Client: My target is translation initiation factor IF-1 from Actinomycetes, a small protein that helps bacterial ribosomes begin translation. The site spans several strands and neighbouring loops, and my binder is an antibody Fv.

Target sequence: MAKEGAIEVEGRIIEPLPNAMFRVELDNGHKVLAHISGKMRQHYIRILPEDRVVVELSPYDLTRGRIVYRYK

Starting design: VH: EVQLVQSGAEVKKPGESLNISCKASGYSSDDYLIAWVRQLPGKGLEWMGIIAPFLSITRYSPSFQGQVTISADKSISTAYLQWRSLKASDSAVYYCARIPAKLKEPILWGRGTLVTVSS VL: QSVLTQPPSVSGAPGQRVTISCAGSSSNIGALIYVYWYQQLPGTAPKLLIYGNNKRESGVPDRFSGSKSGTSASLAITGLQAEDEADYYCQSFETKKYLRLVFGTGTKVTVL

Predicted starting complex, target first:
């Protein structure tokens, strides 16, 4: 479930990282680190380079978040 | 040292346009936001809007939506607050505040820009 | 809620303790978002006192302390001094989809 108050941003997957983390590039070239959400992991959603995603940013660090949606 | 330098005081007439600026100097990171805050004479602090260039986000308080434009030029680390047509009720001090992306870290404030709009 | 509620004024004698409340909601202070406190002397910009709920900014005396519980926050000033007479504001963020700052209504501290 998405936590109340999160900021959501869109970007593209640059590369997978260890432990189901991903580097996500926003349209202006800035990068954030994101993990796949528990809900998406439970539904076996695979995230590949160049996928467009929605990242829910951490309320403590706006350069980190979790992937909550993948566009198709 | 890191500081926010705001443009100087302005004396304007109703109906004139205005663009005031907030430059972050001495800064080594792009991971910050700039908020604009109005303080009417004798009143409290009012959030007007915020820009996060590194997220491509600009957001306005409902009270200021359509009243002002907030923009930034990352190449010179400068944020702007703009009016198309000033009103006498816009006379206030306008502060910019720099908010780091790591939100448990300190917020830095500019010294303010006094805007006087007299008819 | 787009505003944090503070008492309009509090007062105390030199050396006493005063507390300023800051009442918010589940969508700001109650949503794991940080609280900040500012001191504003007349004619000057707000000065950061407390960030991250309870951390003092550099140069701020340890007689200033912040705390947060549930949907509310509090600033305490112990050993009240004449120079503490000022306006004080709390500030947080709304935690919805878009970043939004929320300021307190302000509290005037009077030193008797």

Consultant: Every structure and effect we discuss is computed, and none is measured. H: and L: mark the binder's heavy and light chains, each numbered sequentially rather than by an antibody scheme. Unprefixed residues, such as Y60 or the histidine H30, are the target's. We compare each variant with the working design, the best so far.

Client: L:L32 has a backbone hydrogen bond to Y60, and L:Y98 grazes I7. Say whether L:L32F with L:Y98F raises predicted binding.

Consultant: It doesn't; predicted binding is flat, so the working design stands. L:F32 keeps the bond and rests against Y60, while L:F98 brushes G5. A backbone bond can plausibly survive a change of side chain.

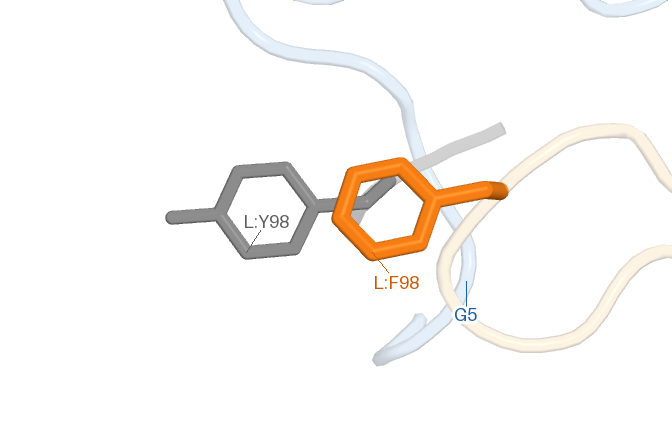
L:Y98F beside G5, with the old side chain gray, the new one orange and target residues blue. The close-ups each come from a single predicted structure, whose polar contacts are dashed; the text follows the consensus of the predictions, so the two can differ.

Client: H:F54 in CDR-H2 lies against H30 and L62, while L:K96 skims G5. Is H:F54P with L:K96L harmful or helpful to the complex?

Consultant: Very harmful, by prediction. No reliable pose emerges, so contacts cannot explain it. Proline removes the aromatic ring and may distort the loop, though either mutation could contribute.

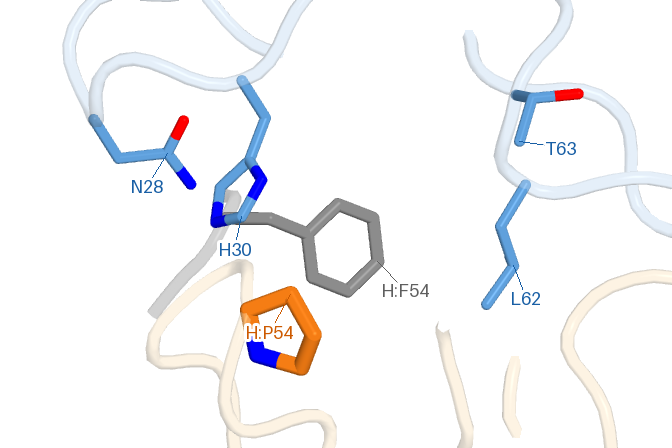
H:F54P with N28, H30, L62 and T63.

Client: L:L32 bonds to Y60 through the backbone, and L:K97 just reaches A6 and I7. Claim: L:L32M with L:K97V is a better predicted binder than the working design. Agree or disagree?

Consultant: Disagree; it's predicted to be about equal and isn't kept. L:M32 retains the bond and adds packing against Y60, and L:V97 grazes G5. Elsewhere, packing grows around I7, Y60 and L62 but is lost at T63. Extra contact need not mean improvement.

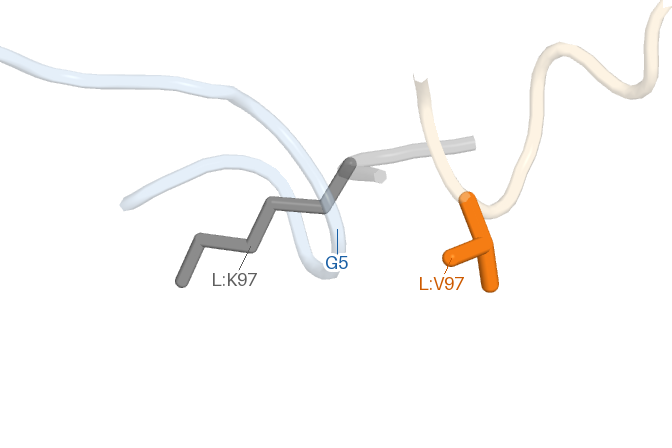
L:K97V near G5, with the old binder laid onto the new pose.

Client: H:L33 sits against L62, and H:K102 against D61. Suppose H:L33T and H:K102F were present. Would this become a poorer binder?

Consultant: Yes, a far poorer one in the prediction, with no trustworthy pose. Threonine may cover the nonpolar L62 less well, and phenylalanine removes a positive charge beside the acidic D61, but both explanations are inferences.

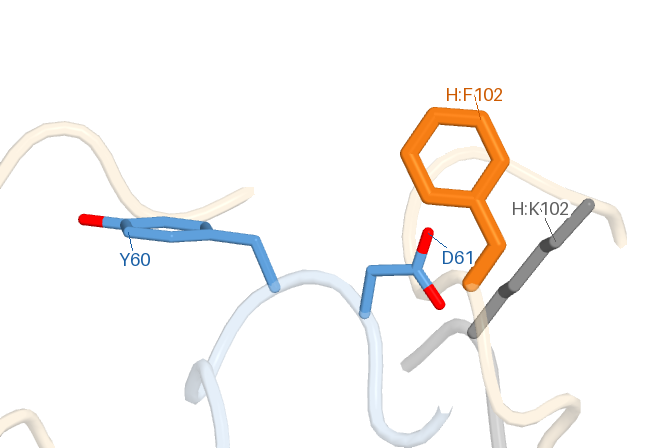
H:K102F with Y60 and D61.

Client: In CDR-L1, L:I29 has no steady target contact, and L:Y34 leans on Y60. Does L:I29T with L:Y34F weaken or strengthen the association?

Consultant: It strengthens the predicted association, and this becomes the working design. L:T29 still lacks a steady contact, and L:F34 still meets Y60. Elsewhere H:I57 gains packing with I7, L:I33 with Y60 and L:L99 with L62, while H:S56 loses its hydrogen bond to N28. The loops may settle differently, but neither mutation can take sole credit.

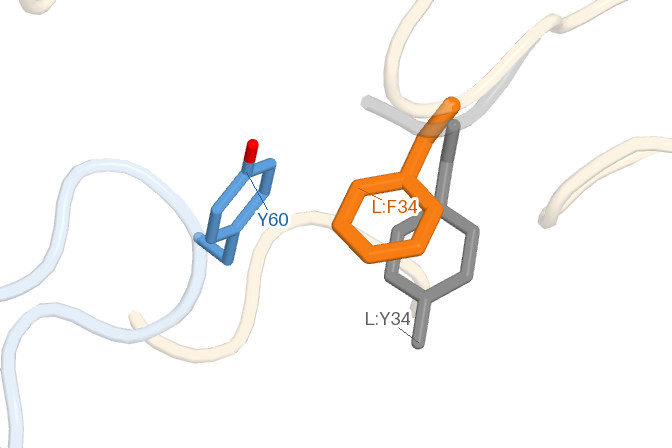
L:Y34F beside Y60, with the old binder laid onto the new pose.

Client: H:K102 contacts D61, and L:L99 in CDR-L3 now spans I7 and L62. Say whether H:K102R with L:L99Y raises binding.

Consultant: It doesn't; it lowers predicted binding. H:R102 adds a salt bridge to D61, but L:Y99 holds L62 without I7. Losing that hydrophobic contact may outweigh the charge pairing.

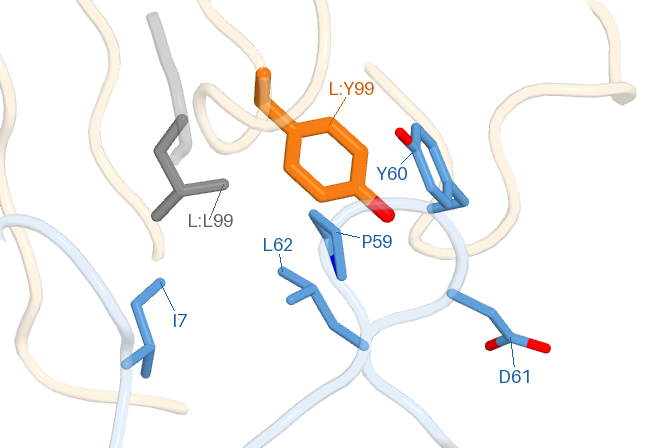
L:L99Y among I7, P59, Y60, D61 and L62.

Client: H:D30 lightly touches H30, and H:R59 skirts G5, A6 and I7. Is H:D30Y with H:R59F harmful or helpful?

Consultant: Harmful, as modelled. H:Y30 packs against H30, while H:F59 has no steady contact. Hydrogen bonds to N28 and packing at P59 appear, but H:I57, H:L103 and L:Y98 lose their packing with I7, Y60 and G5 respectively. That looks like an unfavorable trade across the site.

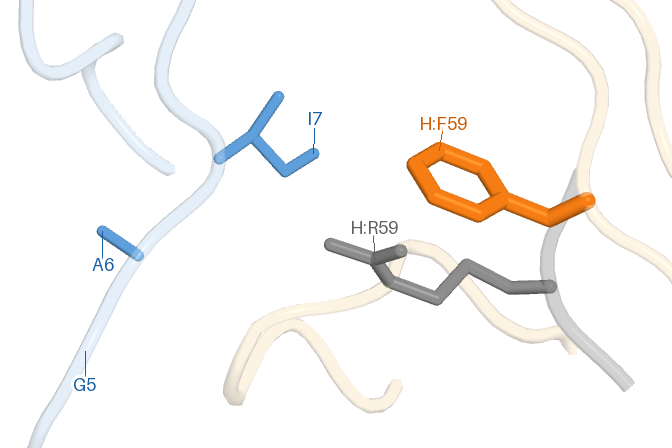
H:R59F with G5, A6 and I7.

Client: In CDR-H3, H:A101 shares a backbone hydrogen bond with L62, and H:K102 rests on D61. Suppose H:A101P and H:K102L were present. Would the binder be poorer?

Consultant: Yes, it's predicted to be poorer. H:P101 keeps the bond and adds contact with T63, and H:L102 still meets D61, but H:F54 loses L62. A neutral leucine probably suits the aspartate less well than lysine does, and proline may also constrain the loop.

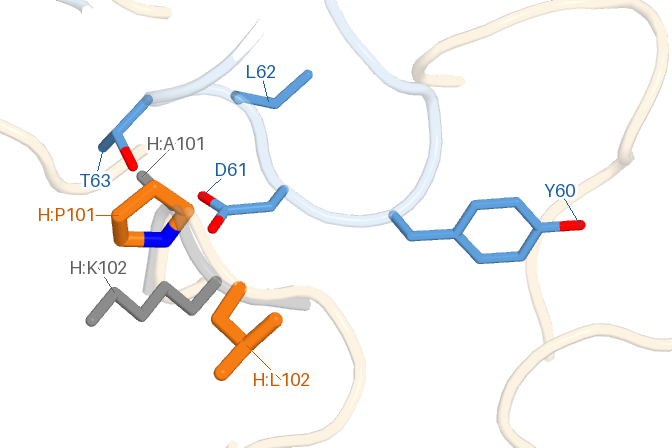
H:A101P and H:K102L alongside Y60, D61, L62 and T63.

Client: H:F54 has a backbone hydrogen bond to N28 and contacts H30 and L62, while H:L55 sits on L57. Does H:F54Y with H:L55P weaken or strengthen the association?

Consultant: It's expected to weaken it greatly. There is no dependable pose to read contacts from. My guess is that proline disturbs CDR-H2 and gives up leucine's hydrophobic packing, though the added hydroxyl could matter too.

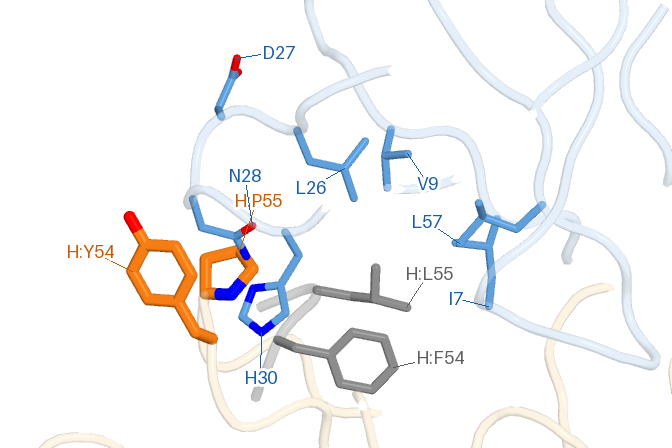
H:F54Y and H:L55P laid onto the earlier design's pose, near L26, N28, H30 and L57.

Client: H:P53 grazes N28, and L:L99 bridges I7 and L62. Claim: H:P53I with L:L99H binds better than the working design. Agree or disagree?

Consultant: Disagree; it's predicted to bind far worse. H:I53 still only grazes N28, L:H99 loses I7, and H:L103 stops packing against Y60. Histidine may be too polar for this patch, and removing proline may loosen CDR-H2.

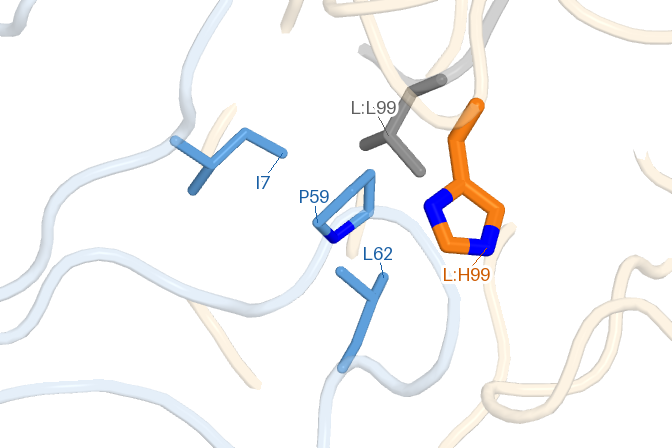
L:L99H with I7, P59 and L62.

Client: H:L103 packs against Y60, and their backbones share a hydrogen bond. L:L99 contacts I7 and L62. Say whether H:L103V with L:L99I raises binding.

Consultant: It doesn't; computed binding falls. H:V103 keeps both interactions, but L:I99 loses L62. L:Y98 shifts its packing from G5, A6 and I7 to L62, and H:S56 regains N28. Both new side chains branch close to the backbone, so shape may matter as well as hydrophobicity.

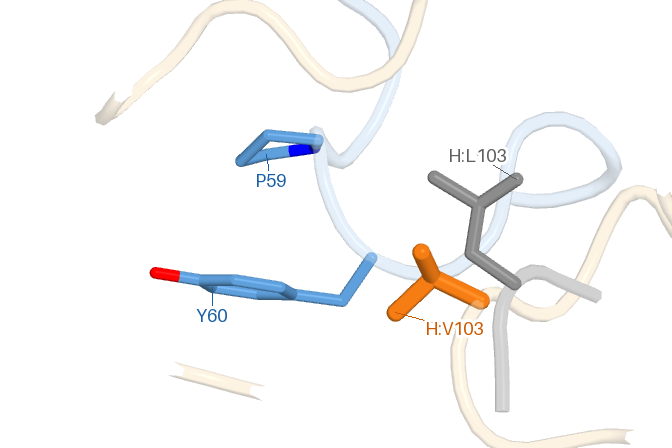
H:L103V beside P59 and Y60.

Client: H:D31 in CDR-H1 now only brushes H30 and T63, and L:K97 scarcely reaches E4. Is H:D31E with L:K97R harmful or helpful?

Consultant: Helpful, by prediction, and both join the working design. H:E31 hydrogen-bonds to H30 and packs against it and T63, while L:R97 settles against E4. H:S56 regains its bond to N28, although H:F54 loses packing with L62 and H:I57 with I7. Each mutation keeps its charge and extends its reach, which plausibly closes a gap.

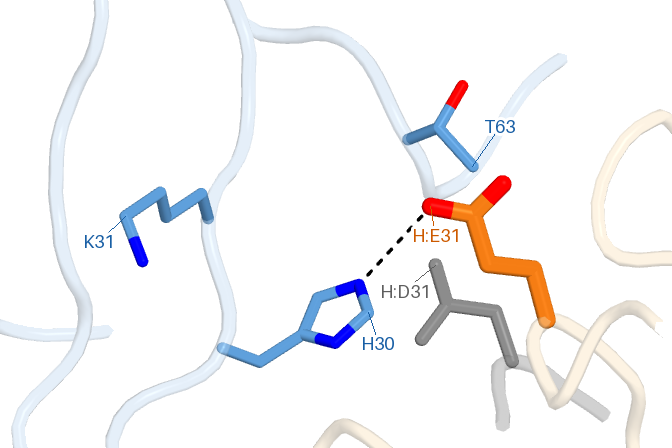
H:D31E with H30, K31 and T63.

Client: L:F34 rests on Y60. L:Y98 shares a backbone hydrogen bond with G5 and lies across G5, A6, I7 and P59. Claim: L:F34Y with L:Y98A is a better binder. Agree or disagree?

Consultant: Agree, it's predicted to bind better, and it becomes the working design. L:Y34 still meets Y60, L:A98 keeps only A6 and I7, and L:I33 picks up P59. Removing the bulky ring may let the light-chain loops fit more closely. Restoring L:Y34 also suggests that phenylalanine isn't essential there.

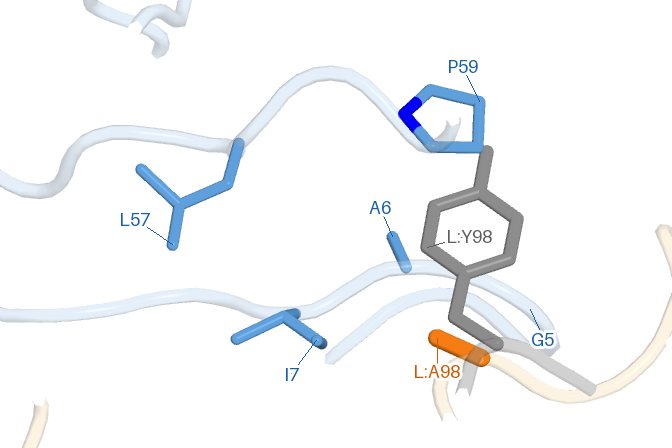
L:Y98A among G5, A6, I7, L57 and P59.

Client: H:L103 still bonds to and lies against Y60, and L:L99 spans I7 and L62. Suppose H:L103Y and L:L99I were present. Would the binder be poorer?

Consultant: Yes, poorer as modelled. H:Y103 keeps the backbone bond but packs against L62 instead of Y60, and L:I99 again loses L62. L:A98 trades A6 for P59, which L:I33 loses. Leucine seems the better fit at both positions, though neither is tested alone.

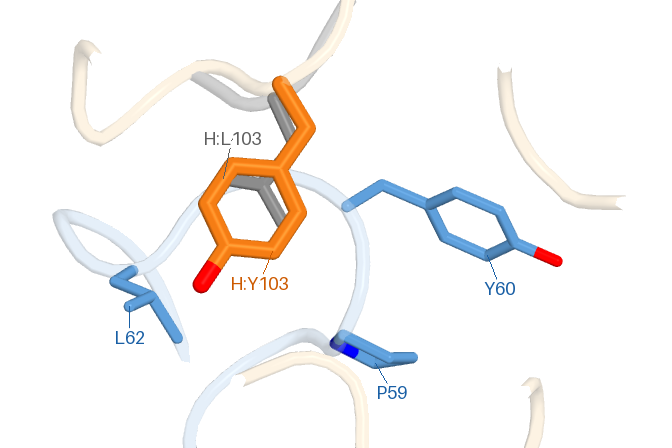
H:L103Y with P59, Y60 and L62.

Client: H:D30 skims H30, while H:F54 rests on H30 and has its backbone bond to N28. Does H:D30G with H:F54L weaken or strengthen the association?

Consultant: It sharply weakens the predicted association. H:G30 has no steady contact, H:L54 keeps both interactions, and light-chain packing at P59 and A6 disappears. These changes hardly explain so large a drop. An aromatic ring may suit H30 better, or glycine may make CDR-H1 too flexible.

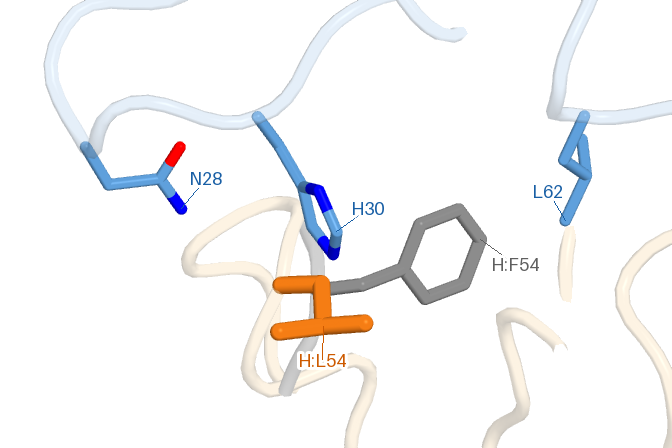
H:F54L near N28, H30 and L62.

Client: H:L55 contacts the target's L57, and H:I57 just reaches I7 and V9. Say whether H:L55F with H:I57L raises binding.

Consultant: It doesn't; predicted binding falls steeply. H:F55 meets L26, H30, L57 and L62, and H:L57 packs against I7, while L:A98 loses A6. The added contacts don't explain the result, though the larger ring might crowd the interface.

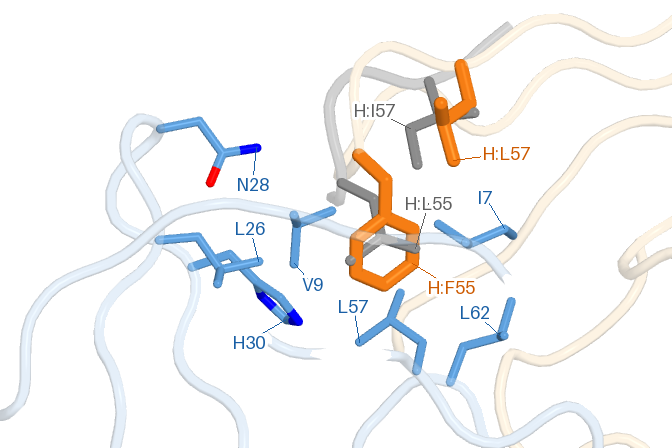
H:L55F and H:I57L among the target's I7, V9, L26, H30, L57 and L62.

Client: Which design is best overall?

Consultant: The one carrying H:D31E, L:I29T, L:K97R and L:Y98A, with L:Y34 restored. It's predicted to bind far better than the start, and its modelled interface is moderately confident.

Final design: VH: EVQLVQSGAEVKKPGESLNISCKASGYSSDEYLIAWVRQLPGKGLEWMGIIAPFLSITRYSPSFQGQVTISADKSISTAYLQWRSLKASDSAVYYCARIPAKLKEPILWGRGTLVTVSS VL: QSVLTQPPSVSGAPGQRVTISCAGSSSNTGALIYVYWYQQLPGTAPKLLIYGNNKRESGVPDRFSGSKSGTSASLAITGLQAEDEADYYCQSFETKRALRLVFGTGTKVTVL

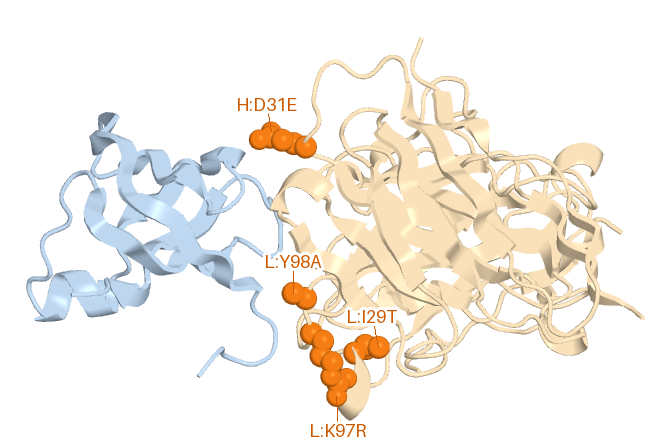
The whole final complex, with the target pale blue, the binder pale orange and side chains that differ from the start as orange spheres.

Client: So what does this target want from a binder?

Consultant: The predictions favor a CDR-H3 that pairs its backbone with the target's loop, H:A101 with L62 and H:L103 with Y60, and places the positive H:K102 beside D61. Around it they favor well-fitted hydrophobic packing: H:L103, L:I33 and an aromatic L:Y34 on Y60, H:L33 on L62, H:L55 on L57, and L:L99 across I7 and L62. Near H30 they prefer the aromatic H:F54 and the long, acidic H:E31, with H:S56 bonding to N28. Toward the target's N-terminus they favor the long, basic L:R97 at E4 and the small L:A98.

They disfavor variants that replace H:F54 or L:L99, introduce proline into the contacting heavy-chain loops, remove the charge at H:K102, or enlarge H:L55. Because the mutations come in pairs, each single-position preference is an inference. Overall, the predictions favor matching reach and shape over simply adding contacts.